# Sequence changes in a minibinder against a Paenibacillus LexA-type protein

The target was a LexA repressor DNA-binding domain-containing protein from Paenibacillus: MKLTSKELRALSYIEQFIEVSKYPPTVRELQIGLGLASTSTAYGYMERLQKKGYIERGENMPRALKVLPYAH

The starting design was a 90-residue minibinder: SPVSREEMERIKRRALRLIEELREELERSAGEPEEEVAERLLQRFADFLDSGPEEEARELRKVFNKAGFGAAPTKEEARKGLDRMERALR

The site comprised the target's N-terminal residues, the helix that follows them, and a loop around Tyr70. The binder approached it with its second and third helices and the loop beyond. All structures and outcomes described here were computed, not measured. Each trial was built on and compared with the reference, the best design up to that point.

## Trial 1: isoleucine in place of Glu39, asparagine in place of Asp50

These two mutations ranked lower than the starting design. On the binder's second helix, Glu39 had hydrogen-bonded to target Ser5 and formed a salt bridge with Lys6, while Asp50 lay against target Lys2. The variant could not be placed reliably, and the two effects could not be separated.

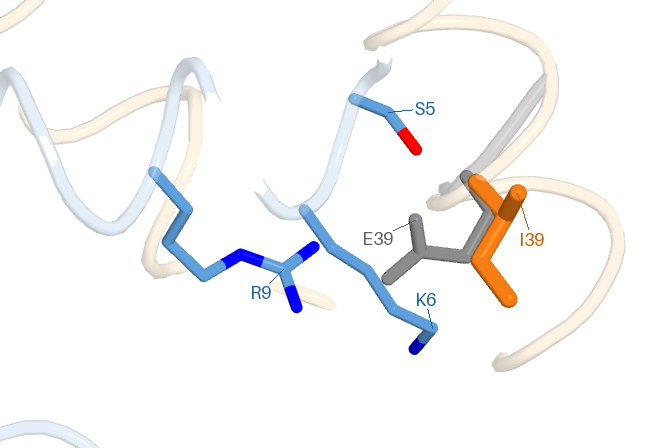
Isoleucine (orange) in place of Glu39 (gray), overlaid on the reference pose, with target Ser5, Lys6 and Arg9 in blue. The close-ups each come from a single predicted structure, whose polar contacts are dashed; a bond that most other predictions lack is treated as absent in the text.

## Trial 2: glutamine in place of Glu39

Glutamine here was expected to reduce affinity. Its binding mode was uncertain, but since glutamine keeps glutamate's size without its charge, losing the salt bridge to target Lys6 was a likely cause.

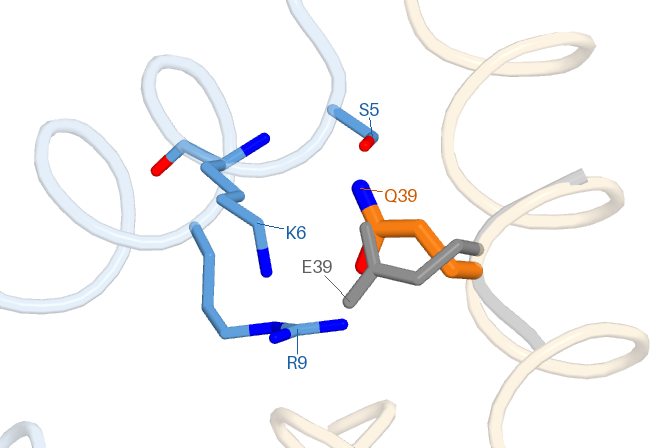
Glutamine in place of Glu39, overlaid on the reference pose beside target Ser5, Lys6 and Arg9.

## Trial 3: lysine in place of Asn65

The lysine variant was inferior by the score. From the third helix, Asn65 had hydrogen-bonded to target Ser12 and Glu15 and rested against Gln16. No dependable pose emerged, though a long side chain that only donates hydrogen bonds would probably struggle to replace that compact amide.

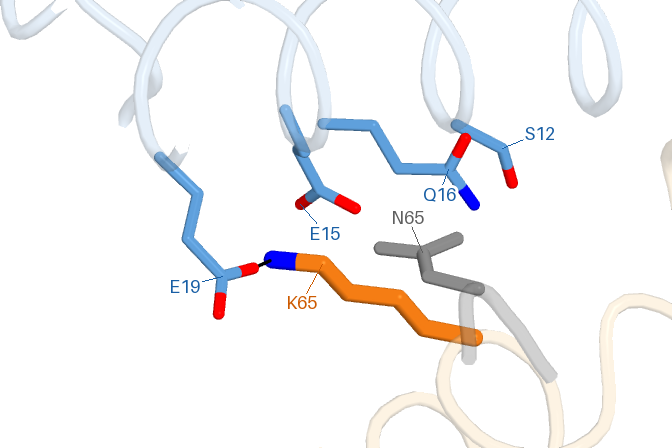
Lysine in place of Asn65, with target Ser12, Glu15, Gln16 and Glu19.

## Trial 4: methionine in place of Asp50, isoleucine in place of Glu55

This pair ranked about level with the reference and was not kept. Met50 exchanged target Lys2 for Leu3, Leu8 and Tyr54, while Ile55 retained the contact with target Tyr70. The binder shifted, gaining salt bridges to target Glu15 and Glu19 but losing the one to Lys6 and the hydrogen bond to Ser12. Gains and losses may have cancelled.

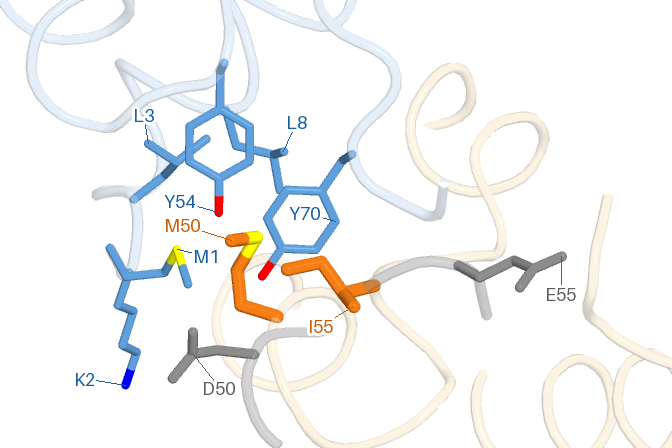
Methionine in place of Asp50 and isoleucine in place of Glu55, with target residues including Lys2, Leu3, Leu8, Tyr54 and Tyr70.

## Trial 5: leucine in place of Asn65

Predicted affinity was lower with leucine, and the complex was poorly defined. Leucine is close to asparagine in size but cannot hydrogen-bond to target Ser12 or Glu15, which again suggested that the amide mattered.

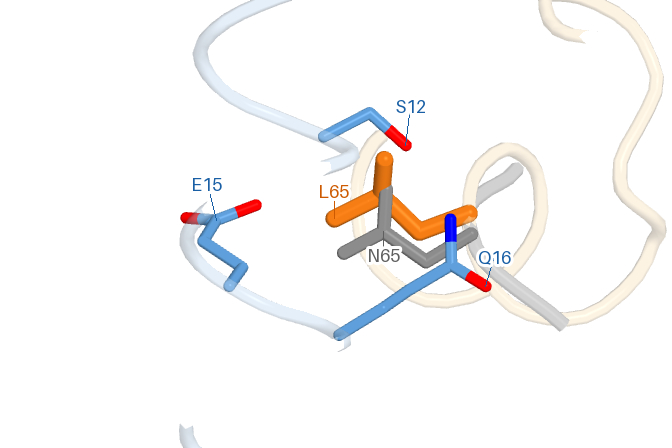
Leucine in place of Asn65, overlaid on the reference pose near target Ser12, Glu15 and Gln16.

## Trial 6: glutamate in place of Gln43

Glutamate at this second-helix position ranked lower. Gln43 had hydrogen-bonded to the target backbone at Leu3 and Ser5. The variant's placement was unresolved, but glutamate cannot donate a hydrogen bond to a backbone carbonyl, which may explain the loss.

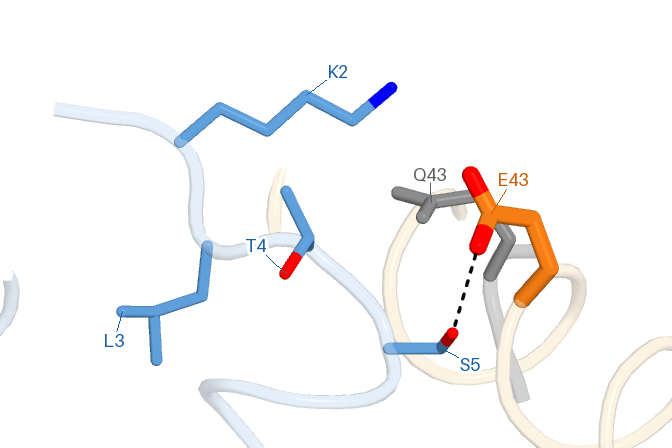
Glutamate in place of Gln43, with target Lys2, Leu3, Thr4 and Ser5.

## Trial 7: proline in place of Glu54

The proline variant was superior by the score and became the reference. Glu54 had touched target Tyr70 and hydrogen-bonded to the backbone of target Ala71; proline kept only the Tyr70 contact. The contacts alone did not explain the gain. Proline may have suited the aromatic ring or steadied the beginning of the third helix.

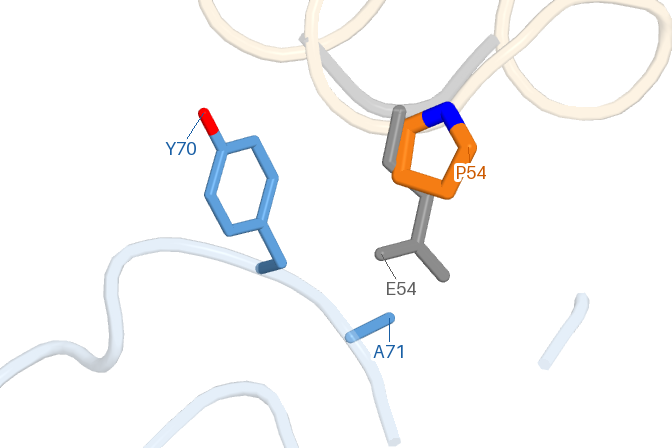
Proline in place of Glu54, with target Tyr70 and Ala71.

## Trial 8: threonine in place of both Glu39 and Phe64

The two threonines were expected to reduce affinity sharply. They removed the carboxylate paired with target Lys6 and the ring that had lain against target Leu8 and Ser12. With no trustworthy model of the complex and two mutations at once, the damage could not be apportioned.

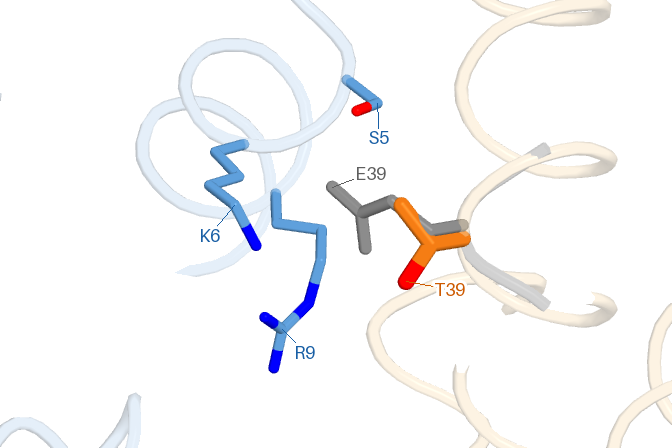
Threonine in place of Glu39, overlaid on the reference pose beside target Ser5, Lys6 and Arg9.

## Trial 9: threonine in place of Asp50, alanine in place of Phe64

This combination ranked higher and was carried forward with Pro54. Thr50 reached target Met1 as well as Lys2, whereas Ala64 gave up the ring's contacts. The backbone of binder Ala72 gained a hydrogen bond to target Arg9, and binder Asp47 lost its salt bridge to target Lys2. The loop may have settled more favorably, but neither mutation could be credited alone.

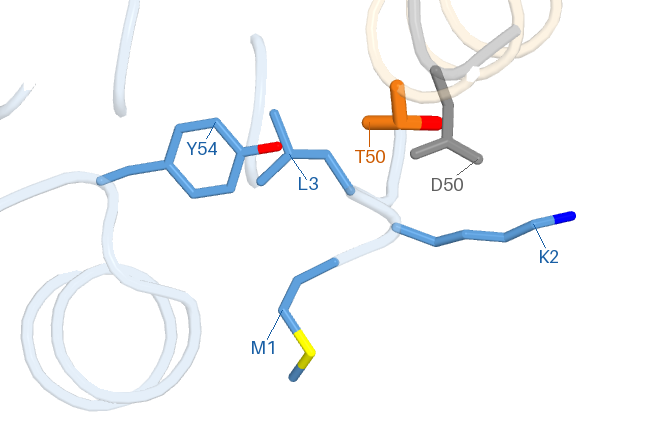
Threonine in place of Asp50, with target Met1, Lys2, Leu3 and Tyr54.

## Trial 10: arginine in place of Pro73

Predicted affinity was higher with arginine, which joined the reference. Pro73, in the binder's loop, had made no lasting contact. Arg73 lay against target Arg9, and binder Arg61 added packing against target Glu15. Neighboring positive charges would ordinarily repel, but arginines can stack, so the packing perhaps outweighed the repulsion.

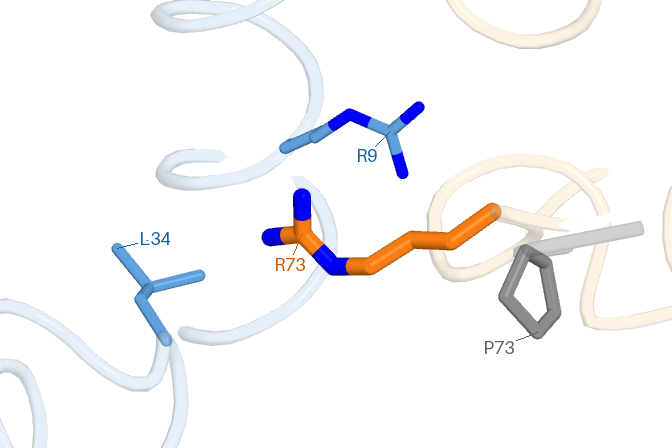
Arginine in place of Pro73, with target Arg9 and Leu34.

## Trial 11: alanine in place of Leu49

The alanine variant ranked far lower. Leu49, on the second helix, had met target Leu8, which alanine no longer held. Packing against target Lys2 and Glu15 also diminished, suggesting that this hydrophobic contact helped seat the wider interface.

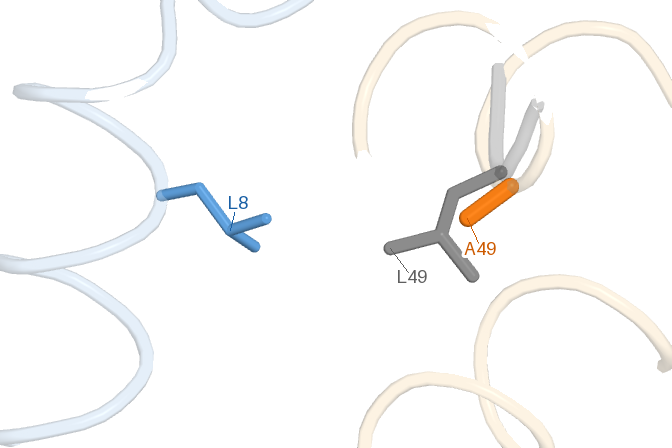
Alanine in place of Leu49, with target Leu8.

## Trial 12: tyrosine in place of Ala71

Tyrosine in the binder's loop was inferior by the score. Where alanine had only grazed target Arg9, tyrosine contacted target Ser12, Tyr13 and Gln16 and hydrogen-bonded to the Ser12 backbone. These added contacts did not account for the result.

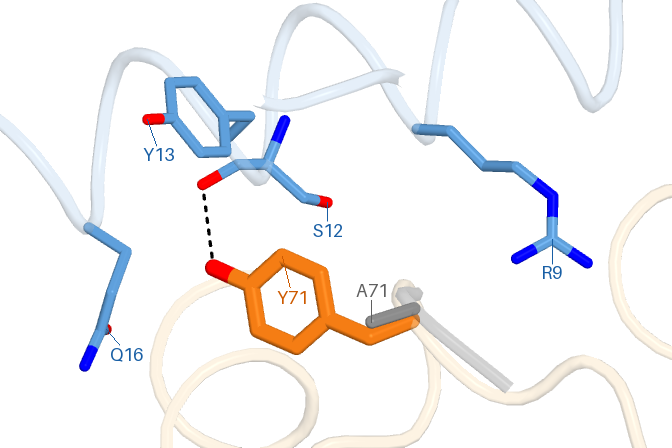
Tyrosine in place of binder Ala71, with target Arg9, Ser12, Tyr13 and Gln16.

## Trial 13: histidine in place of Gln43, lysine in place of Arg61

Predicted affinity was much lower for this pair. Gln43 had bonded to the target backbone, while Arg61, on the third helix, had lain across target Leu8 and Leu11 and formed a salt bridge with Glu15. No reliable pose was found. Lysine preserved the charge, but either mutation could have spoiled the fit.

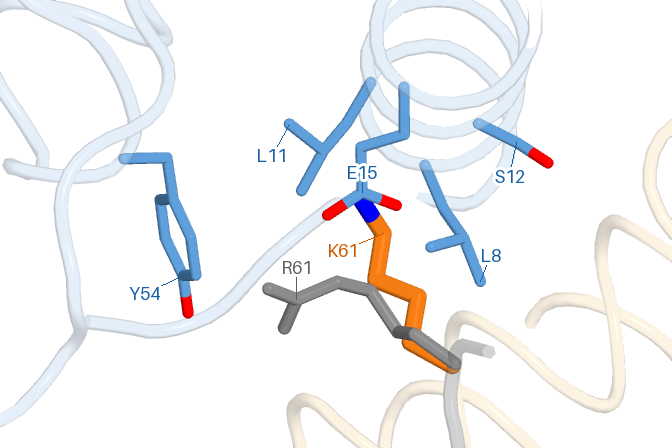
Lysine in place of Arg61, overlaid on the reference pose near target Leu8, Leu11, Ser12, Glu15 and Tyr54.

## Trial 14: glycine in place of Thr50, alanine in place of Glu56

These mutations left predicted affinity essentially unchanged, and the reference stood. Gly50 lost target Met1 and only brushed Lys2; binder position 56 made no persistent contact in either form. The threonine's packing therefore seemed dispensable.

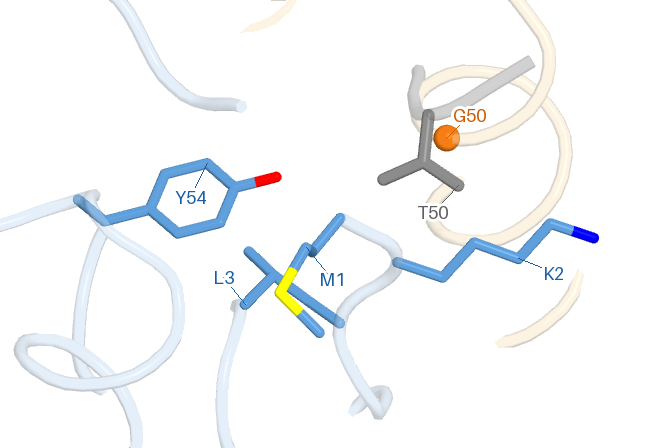
Glycine in place of Thr50, with target Met1, Lys2, Leu3 and Tyr54.

## Trial 15: alanine in place of Glu39

Alanine here was expected to reduce affinity greatly. In this reference, Glu39 formed salt bridges with both target Lys6 and Arg9 and hydrogen-bonded to Ser5. Alanine scarcely reached that patch, presumably leaving its positive charges without a close partner.

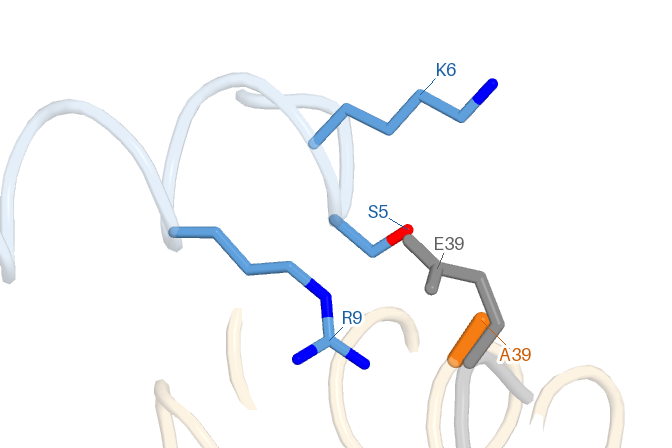
Alanine in place of Glu39, with target Ser5, Lys6 and Arg9.

## Trial 16: valine in place of Ala38

The valine variant was comparable by the score and was not retained. Both side chains merely skimmed target Arg9 from the second helix. Binder Leu42 and Arg61 lost some packing, notably against target Leu8, at no evident cost.

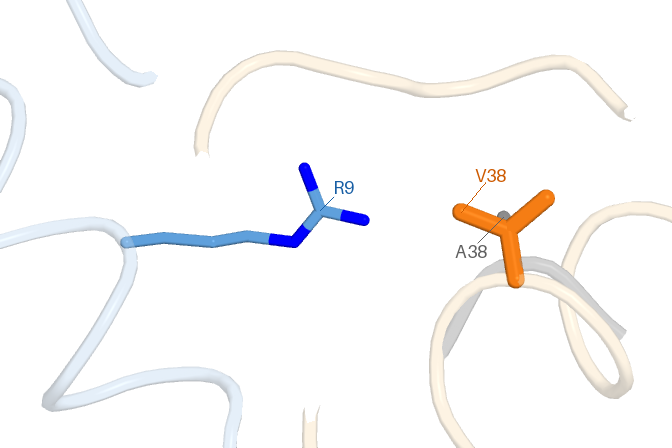
Valine in place of Ala38, with target Arg9.

## Trial 17: threonine in place of Glu39

On its own, this threonine ranked far lower. Glutamate's salt bridges and hydrogen bond gave way to glancing contacts with target Ser5 and Arg9. A short, neutral polar group was apparently no substitute, and this mutation might have sufficed to cause the drop in trial 8.

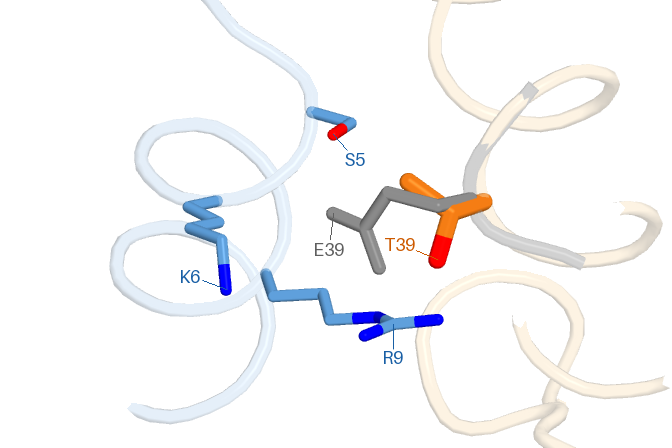
Threonine in place of Glu39, with target Ser5, Lys6 and Arg9.

## Trial 18: leucine in place of Glu39, glycine in place of Thr50

This pair was markedly inferior by the score. Leu39 rested against target Lys6 and Arg9 without pairing their charges, and a new salt bridge from binder Glu35 to target Arg9 did not make up the deficit. Gly50 again hardly met target Lys2. Since that had been tolerated in trial 14, leucine was the likelier cause.

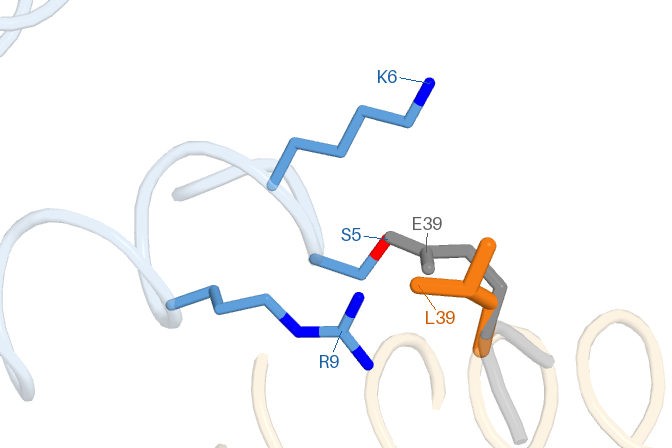
Leucine in place of Glu39, with target Ser5, Lys6 and Arg9.

## The final design and what the target wants

The best design overall came from trial 10: SPVSREEMERIKRRALRLIEELREELERSAGEPEEEVAERLLQRFADFLTSGPPEEARELRKVANKAGFGAARTKEEARKGLDRMERALR

It carried Thr50, Pro54, Ala64 and Arg73, ranked far higher than the start, and had a confidently predicted interface.

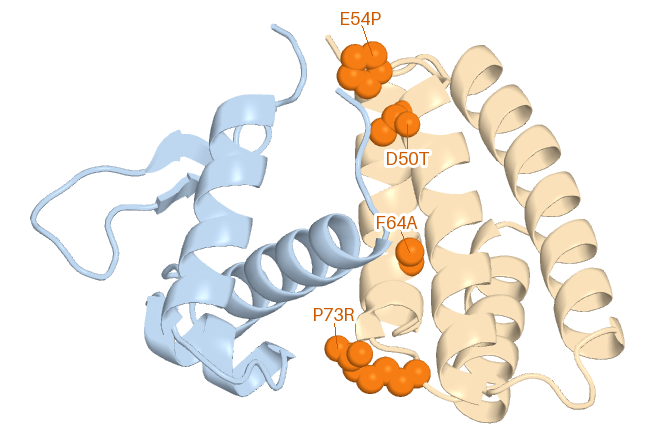
The final complex, with the target pale blue, the binder pale orange and the side chains that differ from the start as orange spheres.

The predictions most consistently favored glutamate at binder position 39, facing target Ser5, Lys6 and Arg9; every variant with a neutral residue there ranked lower. They also favored a substantial hydrophobic side chain, Leu49, against target Leu8, and two amides: Gln43 for the target's N-terminal backbone and Asn65 for its Ser12 and Glu15. Binder Arg61, spanning target Leu8, Leu11 and Glu15, looked worth keeping, although it was never changed alone.

Around that core, the predictions preferred proline at binder position 54, arginine at 73, and Thr50 with Ala64 as a pair. Positions 38, 50, 55 and 56 appeared more tolerant. The predictions argued against neutralizing Glu39, shortening Leu49, trading either amide for a charged or hydrophobic group, or putting tyrosine at binder position 71, despite the extra contacts it made.